A protein surface that mixes oily side chains with acidic ones poses two problems at once: a binder has to shield the former from water while offering polar partners to any of the latter that it covers. The largely helical site considered here, on a tail assembly chaperone, is such a surface, and the binder is an antibody Fv.

Target sequence: MTTTPRKRVPATAPKPQDHKAKKSAEARQAEADGFVTIEQCGVTLQIPVGGKVPLKAYMAFKNGDEIAGTELLLGPEQWASFLEKDPTVDDFAAIGEKLEELVGN

Starting antibody: VH: QVQLVQSGAEVKKPGSSVKVSCKASGYFLFLIYFHWVRQAPGQGLEWMGIIKLINGNSYYNQRFKGRVTITADESTSTAYMELSSLRSEDTAVYYCARHQFWSRVFFYWGQGTLVTVSS VL: DIVMTQTPLSLSVTPGQPASISCRSSQSLGEIEAYLGLHWYLQKPGQSPQLLIYKISNRRSGVPDRFSGSGSGTDFTLKISRVEAEDVGVYYCMQAVQNPPTFGQGTKLEIK

Folding the sequences together gives this model.
Amino acid sequence: MTTTPRKRVPATAPKPQDHKAKKSAEARQAEADGFVTIEQCGVTLQIPVGGKVPLKAYMAFKNGDEIAGTELLLGPEQWASFLEKDPTVDDFAAIGEKLEELVGN
Amino acid sequence: QVQLVQSGAEVKKPGSSVKVSCKASGYFLFLIYFHWVRQAPGQGLEWMGIIKLINGNSYYNQRFKGRVTITADESTSTAYMELSSLRSEDTAVYYCARHQFWSRVFFYWGQGTLVTVSS
Amino acid sequence: DIVMTQTPLSLSVTPGQPASISCRSSQSLGEIEAYLGLHWYLQKPGQSPQLLIYKISNRRSGVPDRFSGSGSGTDFTLKISRVEAEDVGVYYCMQAVQNPPTFGQGTKLEIK
């Protein structure tokens, strides 16, 4: 069952251009090691996939703890780096949107 | 680069049931919500229901009054939609669509499954 | 249920000319929910729907900048600054603010 989220309305400022850049050597190596790479709020995030997903992250998502699951998925260092950018709720949601757009190319 | 693959077209008689599958590919499959949306010939889109893959929690459009059942198999990343007591007006293309926890945006849709209900 | 009403239901447009599609909700989607839950899909002939614009105004990657979305409250608009032949199809707005998600009736865009 899905609940409707309640989030503040952001200003209608121009958003950063979302374009598909060629993968760097670091991104290609991360994928070989079981990670995908995105950039969000100026922070490079390496996110484990498949069997590399931490069990505690999986359990948090199963229990509906989206924020806790994401923290555990990123690990404390990347999570802290992201939070230091003072992200909005929309910036958090954009992580998922960027992951959806990565698939297959 | 197909992210959602649905089962093939079906021809059914009134009163019977149909079960359509939708298999997801890609990353973070355990975070997926599947949605089912149908489109009768020449008509618009009608939302049928949602299921969360990782725990099977589901919600249905009450317009179908218990005729729809949505299930999922996490081990195969596959959702199923079963529609019972079929009528001719259930003739439609049935789509699956998906999103993840972070946003409720249907970035990917399946190719659609035509279900024809005729005597 | 929130009813989404699109106008017009069909458009016939000369290539290079602008097009505008209106989507109106039966109740306010609110400032926060409208931001997150009003999306536009394009269904080209013979194809599945595809995401065009999400959260009112964000273009999906690969969507040309001649497409833009705007709106608030109950009134939302999709604009195409210069219609091209590949833009033909049926455009749907969708609210995902409240369950059940609901679509507009669709607007069929054709080339004159």

Residues are numbered sequentially along each chain. All structures and changes in binding described here are computer predictions, with no laboratory measurement behind them.

At the start, heavy-chain CDR-H1 and CDR-H3 cover hydrophobic target residues such as V49, F61, F92 and L99. Heavy-chain R98 forms a salt bridge with target E100, and the light chain meets target D90 and E97. Each candidate is built on and compared with the template, the best design so far.

The first candidate carries heavy-chain F101→V in CDR-H3, where the phenylalanine rests against target F61 and E66. The replacement is predicted to be tolerated, without a gain, so the template stays. The pose shifts and valine reaches the same residues, suggesting that an aromatic ring is dispensable here.

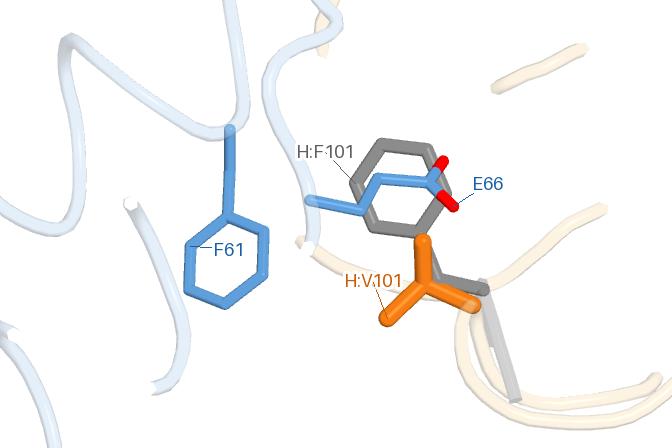
Heavy-chain F101→V beside target F61 and E66, with the old side chain gray, the new one orange and target residues blue. These views use one predicted model apiece and draw its polar contacts as dashes; the text goes by what most predictions agree on, which may be fewer bonds.

Heavy-chain Q100→N and S103→V come next, in the same loop. The glutamine lies against target E100 and the serine against target E97. This candidate ranks higher and becomes the template. In a shifted pose, asparagine hydrogen-bonds to target E100 and the backbone of G96, while valine touches G96 and E97. The shorter amide probably sits at a better distance for bonding to this helix, though either replacement could supply the gain.

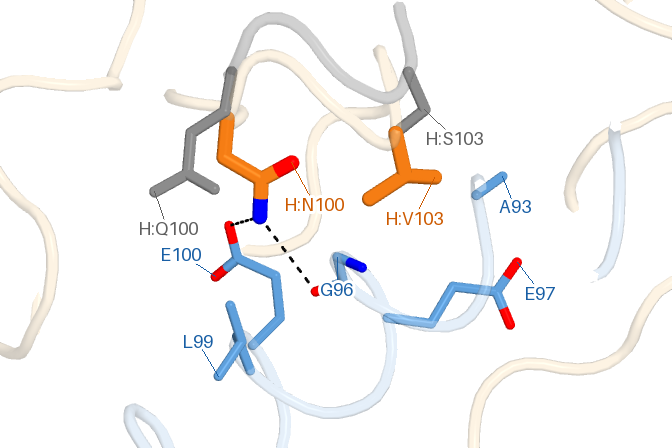
Heavy-chain Q100→N and S103→V near target G96, E97 and E100.

On the light chain, Y35→W in CDR-L1 is combined with K55→T and R60→H in CDR-L2. The tyrosine hydrogen-bonds to target D90, the lysine pairs with both D90 and E97, and the arginine has no stable partner. The combination is predicted to bind worse. Tryptophan keeps the bond to D90 and histidine gains one to E97, but threonine falls out of contact. Losing the lysine's salt bridges is a plausible cost.

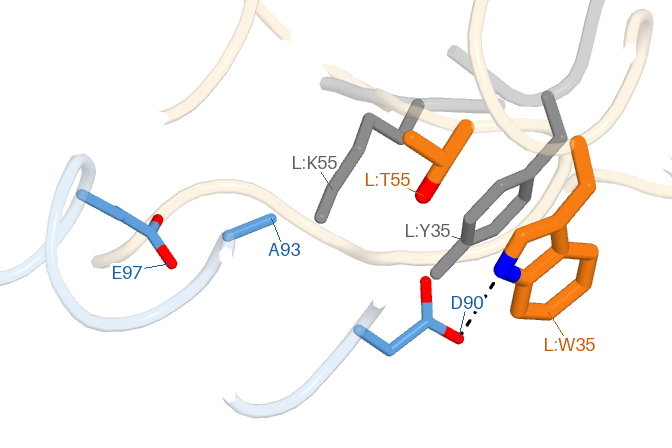
Light-chain Y35→W and K55→T with target D90, A93 and E97.

Another candidate joins heavy-chain F28→L, H99→S and F107→Y. In CDR-H1, F28 nestles among target V36, I47, V49 and L99; in CDR-H3, H99 only grazes target E100 and F107 leans on it. The prediction is essentially a tie, and the template is kept. Leucine holds on to just V49 and L99, serine stays marginal, and tyrosine extends to target E101. These changes may be individually small or may offset one another.

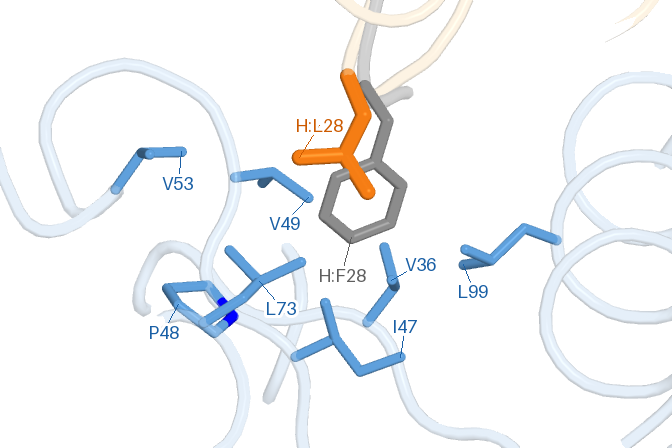
Heavy-chain F28→L among target V36, I47, V49 and L99.

Heavy-chain N100→D and F101→Y are tried with light-chain Y54→L, a framework position. The asparagine bonds to target G96 and E100, the phenylalanine now touches target E66 and F92, and the tyrosine hydrogen-bonds to target E97. This candidate comes out far behind in the prediction. Aspartate loses the G96 bond and brings a negative charge close to E100, making repulsion a likely cause. The pose also shifts, the new tyrosine bonds to target T70, and leucine touches E97 without a hydrogen bond, so the blame may be shared.

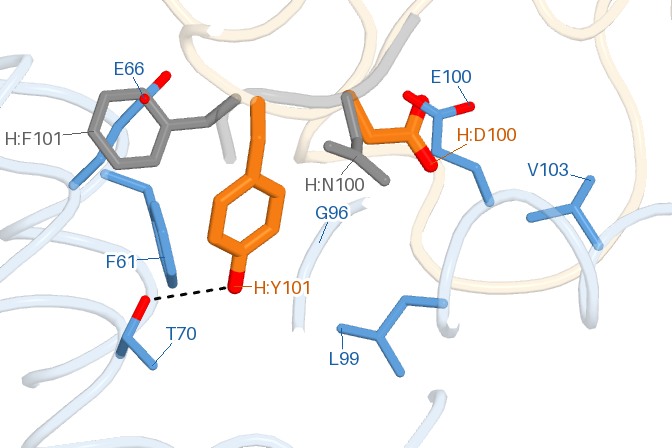
Heavy-chain N100→D and F101→Y near target T70, G96 and E100.

Next, heavy-chain F101→K accompanies light-chain Y35→N, replacing the ring against target E66 and F92 and the ring that bonds to target D90. The pair is expected to reduce affinity sharply. Lysine makes a salt bridge with E66 but leaves F92, asparagine finds no lasting contact, and light-chain K55 loses its bridge to D90. The new charge pair apparently cannot make up for those losses.

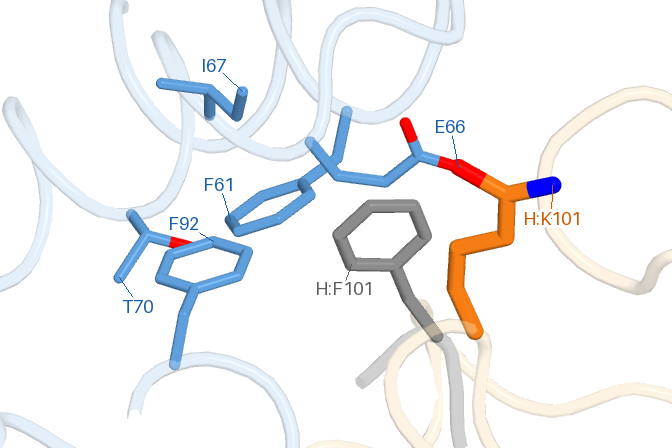
Heavy-chain F101→K with target F61, E66 and F92.

Light-chain Y35→K and K55→W exchange the places of an aromatic ring and a positive charge. In the template, both residues engage target D90, and the lysine also reaches E97. The candidate ranks lower. The new lysine has no steady partner, and tryptophan merely rests on target A93. A positive charge seems useful here only if it is positioned to meet the carboxylates.

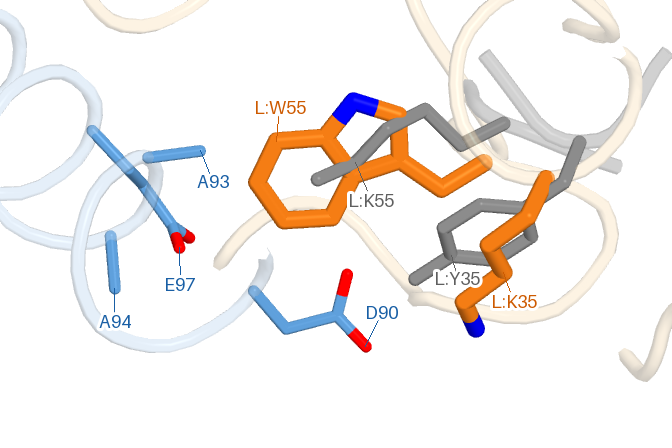
Light-chain Y35→K and K55→W near target D90, A93 and E97.

Light-chain L36→F alters a CDR-L1 residue that makes no consistent contact with the target. The replacement is predicted to be advantageous and enters the template. As the pose adjusts, phenylalanine reaches target V89, and heavy-chain F107 regains a contact with target E97 that it had at the start. The gain belongs to this lone replacement, probably because the larger side chain covers nonpolar surface beyond leucine's reach.

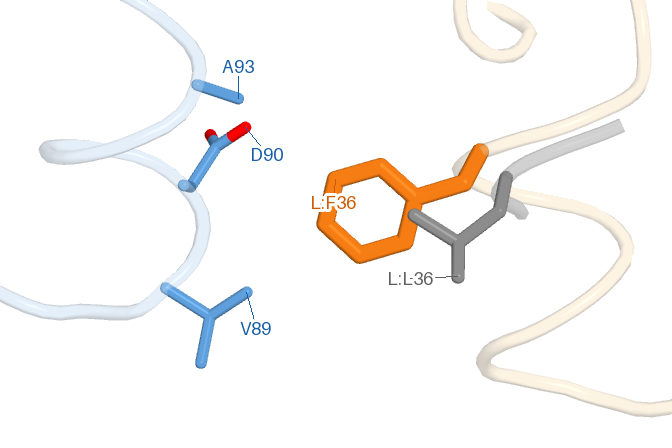
Light-chain L36→F beside target V89, D90 and A93.

In CDR-L2, light-chain S61→I enlarges a residue that only brushes target E101. The candidate ranks about level with the template and is not carried forward. Isoleucine settles against E101 in a shifted pose, but a hydrocarbon offers a carboxylate no polar partner, which may be why the closer contact brings no clear benefit.

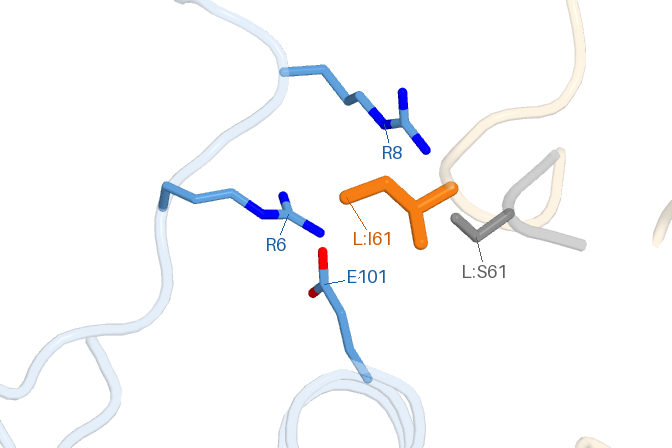
Light-chain S61→I with target R6, R8 and E101.

Heavy-chain I54→T changes CDR-H2, where isoleucine fits against target Y58, F61 and K62 and bonds to K62 through its own backbone. Predicted binding is worse. The pose moves, and threonine keeps the K62 interactions but loses both aromatic neighbours. Isoleucine's nonpolar shape appears to suit those rings better.

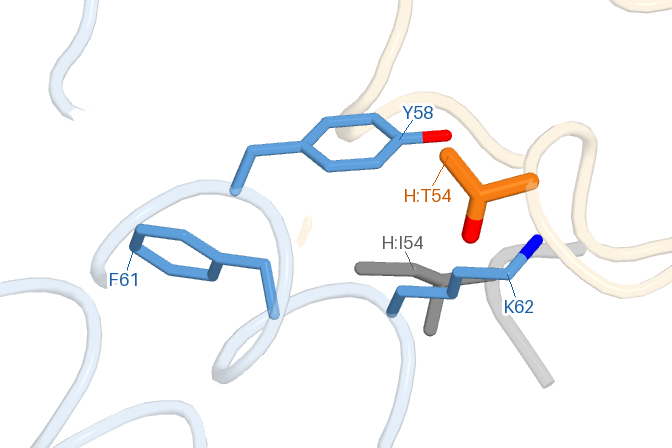
Heavy-chain I54→T beside target Y58, F61 and K62.

Heavy-chain Y27→F, F28→Y and N100→R are made together. Y27 hydrogen-bonds to target E31 and touches V36, F28 occupies the patch around target I47 and V49, and N100 bonds to target G96 and E100. The set is predicted to be severely damaging. In the altered pose, phenylalanine gains neighbours but loses the E31 bond, tyrosine bonds to the target backbone at I47 and P48, and arginine pairs with E100 while leaving G96. The lost bonds may matter, but the contacts do not readily explain so large a drop.

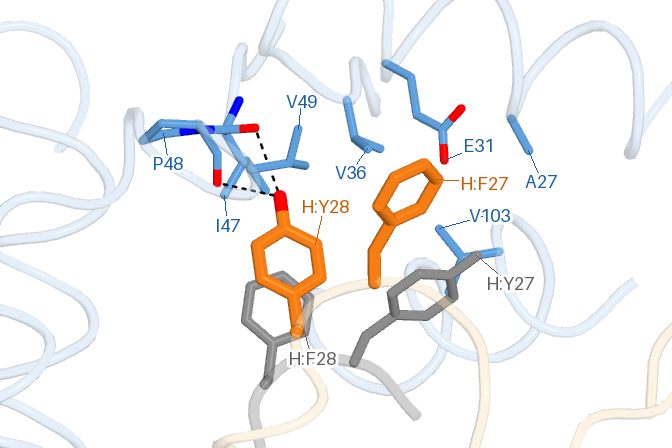
Heavy-chain Y27→F and F28→Y among target E31, V36, I47, P48 and V49.

Heavy-chain I54→Y is paired with heavy-chain F101→R. The isoleucine contacts target Y58, F61 and K62, and the phenylalanine contacts target E66 and F92. The prediction puts this candidate behind the template. With the pose shifted, tyrosine touches only K62; arginine bridges to E66 and bonds to the target backbone at F61 and G64, but leaves F92. Lost hydrophobic contact plausibly outweighs the added polar interactions.

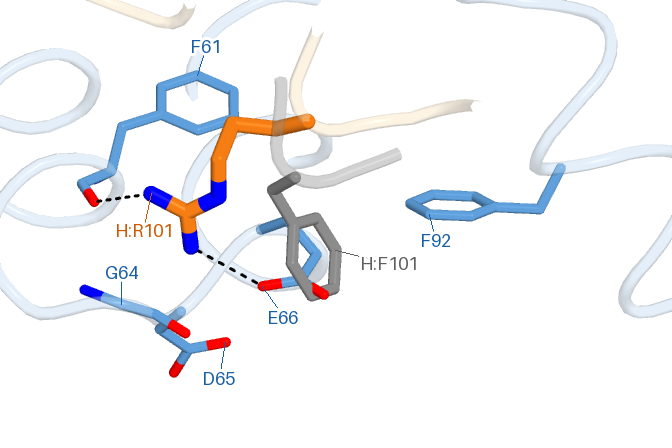
Heavy-chain F101→R near target F61, G64, E66 and F92.

Heavy-chain F28→L returns, now with heavy-chain W102→F. F28 touches target V36, I47, P48, V49 and L99, while W102 lies among target F61, L73, F92, I95, G96 and L99 and hydrogen-bonds to T70. The pair is expected to enhance affinity and becomes the template. The pose shifts: leucine meets V49, L73 and L99, and phenylalanine stays in the pocket but gives up F61, L73 and the T70 bond. Smaller side chains may let the loops seat differently, though the contacts alone do not account for the gain.

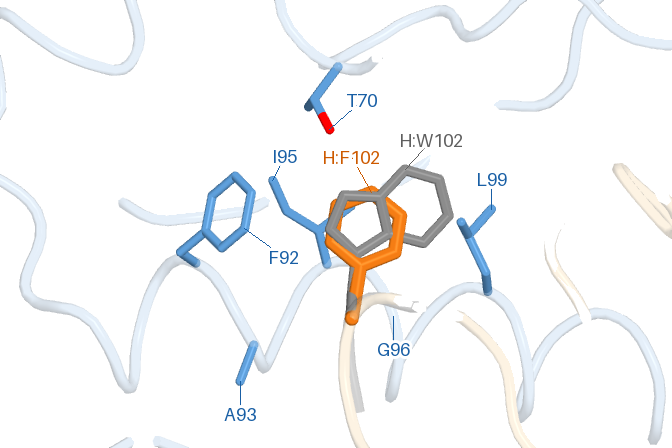
Heavy-chain W102→F among target T70, F92, I95 and L99, with the old binder laid onto the new pose.

Heavy-chain I54→W is tested with light-chain Y54→N. The isoleucine still sits against target Y58, F61 and K62, and the tyrosine both lies against and bonds to target E97. This candidate ranks far lower. In a changed pose, tryptophan bonds to the F61 backbone and stays by K62 but no longer nestles against the aromatic side chains. Asparagine keeps only a hydrogen bond to E97. Poorer packing at either position could be responsible.

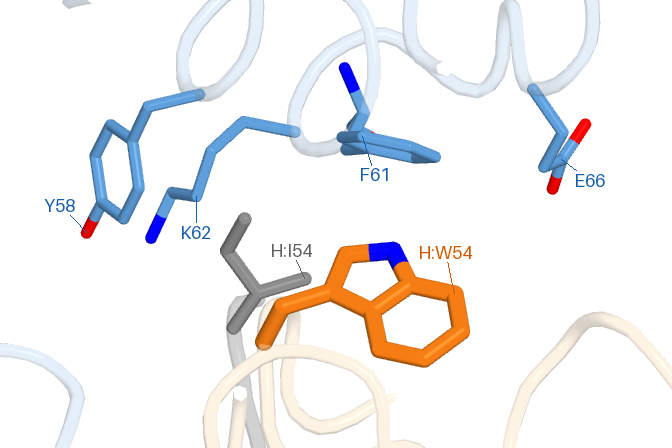
Heavy-chain I54→W with target Y58, F61, K62 and E66.

Heavy-chain F101→V and F102→W are combined with light-chain Y54→F. F101 touches target F61, E66 and F92, F102 sits in the pocket by target I95 and L99, and the tyrosine bonds to target E97. The candidate comes out ahead in the prediction and becomes the template. Tryptophan recovers target F61, L73 and the T70 bond, valine keeps F61 and E66, and the light-chain phenylalanine lies against E97 without a hydrogen bond. A fuller pocket may help, but no replacement is isolated in this setting.

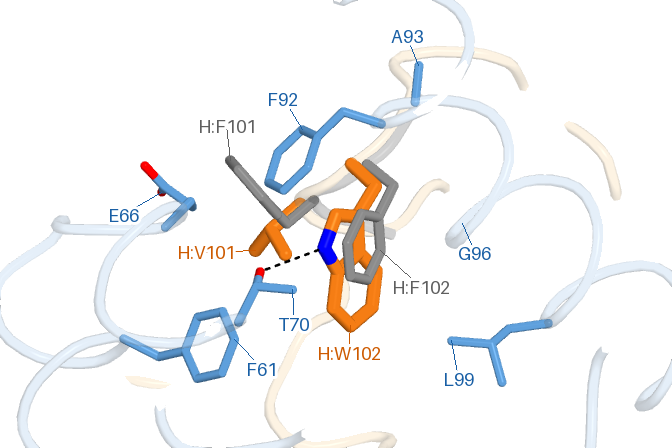
Heavy-chain F101→V and F102→W among target F61, E66, T70, F92 and L99.

This template is the best design overall and is predicted to bind far better than the start, with a confidently modelled interface. It carries heavy-chain F28→L, Q100→N, F101→V and S103→V, plus light-chain L36→F and Y54→F; heavy-chain position 102 is tryptophan again.

Final antibody: VH: QVQLVQSGAEVKKPGSSVKVSCKASGYLLFLIYFHWVRQAPGQGLEWMGIIKLINGNSYYNQRFKGRVTITADESTSTAYMELSSLRSEDTAVYYCARHNVWVRVFFYWGQGTLVTVSS VL: DIVMTQTPLSLSVTPGQPASISCRSSQSLGEIEAYFGLHWYLQKPGQSPQLLIFKISNRRSGVPDRFSGSGSGTDFTLKISRVEAEDVGVYYCMQAVQNPPTFGQGTKLEIK

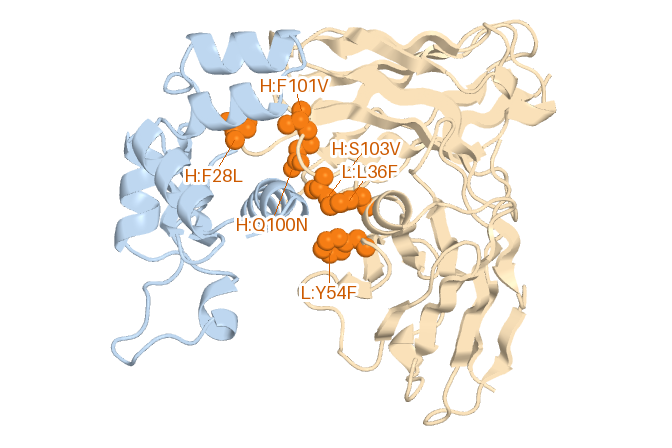
The final complex, with the target pale blue, the binder pale orange and side chains that differ from the start as orange spheres.

Against this target, the predictions favor a hydrophobic centre bordered by well-placed polar groups. Heavy-chain position 102 takes an aromatic side chain against target F92, I95 and L99, with tryptophan in the best design. Heavy-chain positions 28 and 101 accept smaller nonpolar residues, heavy-chain 54 favors isoleucine against target Y58 and F61, and light-chain 36 benefits from a ring that reaches target V89.

Along the acidic helix, the favored arrangement has heavy-chain N100 bonding to target G96 and E100, with heavy-chain R98 and V103 alongside. Light-chain Y35 meets target D90, light-chain K55 bridges target D90 and E97, and an aromatic ring at light-chain 54 covers E97.

The predictions argue against threonine or bulky aromatics at heavy-chain 54, charges at heavy-chain 100 or 101, and loss of light-chain K55 or the rings at light-chain 35 and 54. Apart from the threonine, these warnings come from combined replacements and are less certain individually. Across the series, adding a salt bridge does not rescue a candidate that also gives up established packing and hydrogen bonds.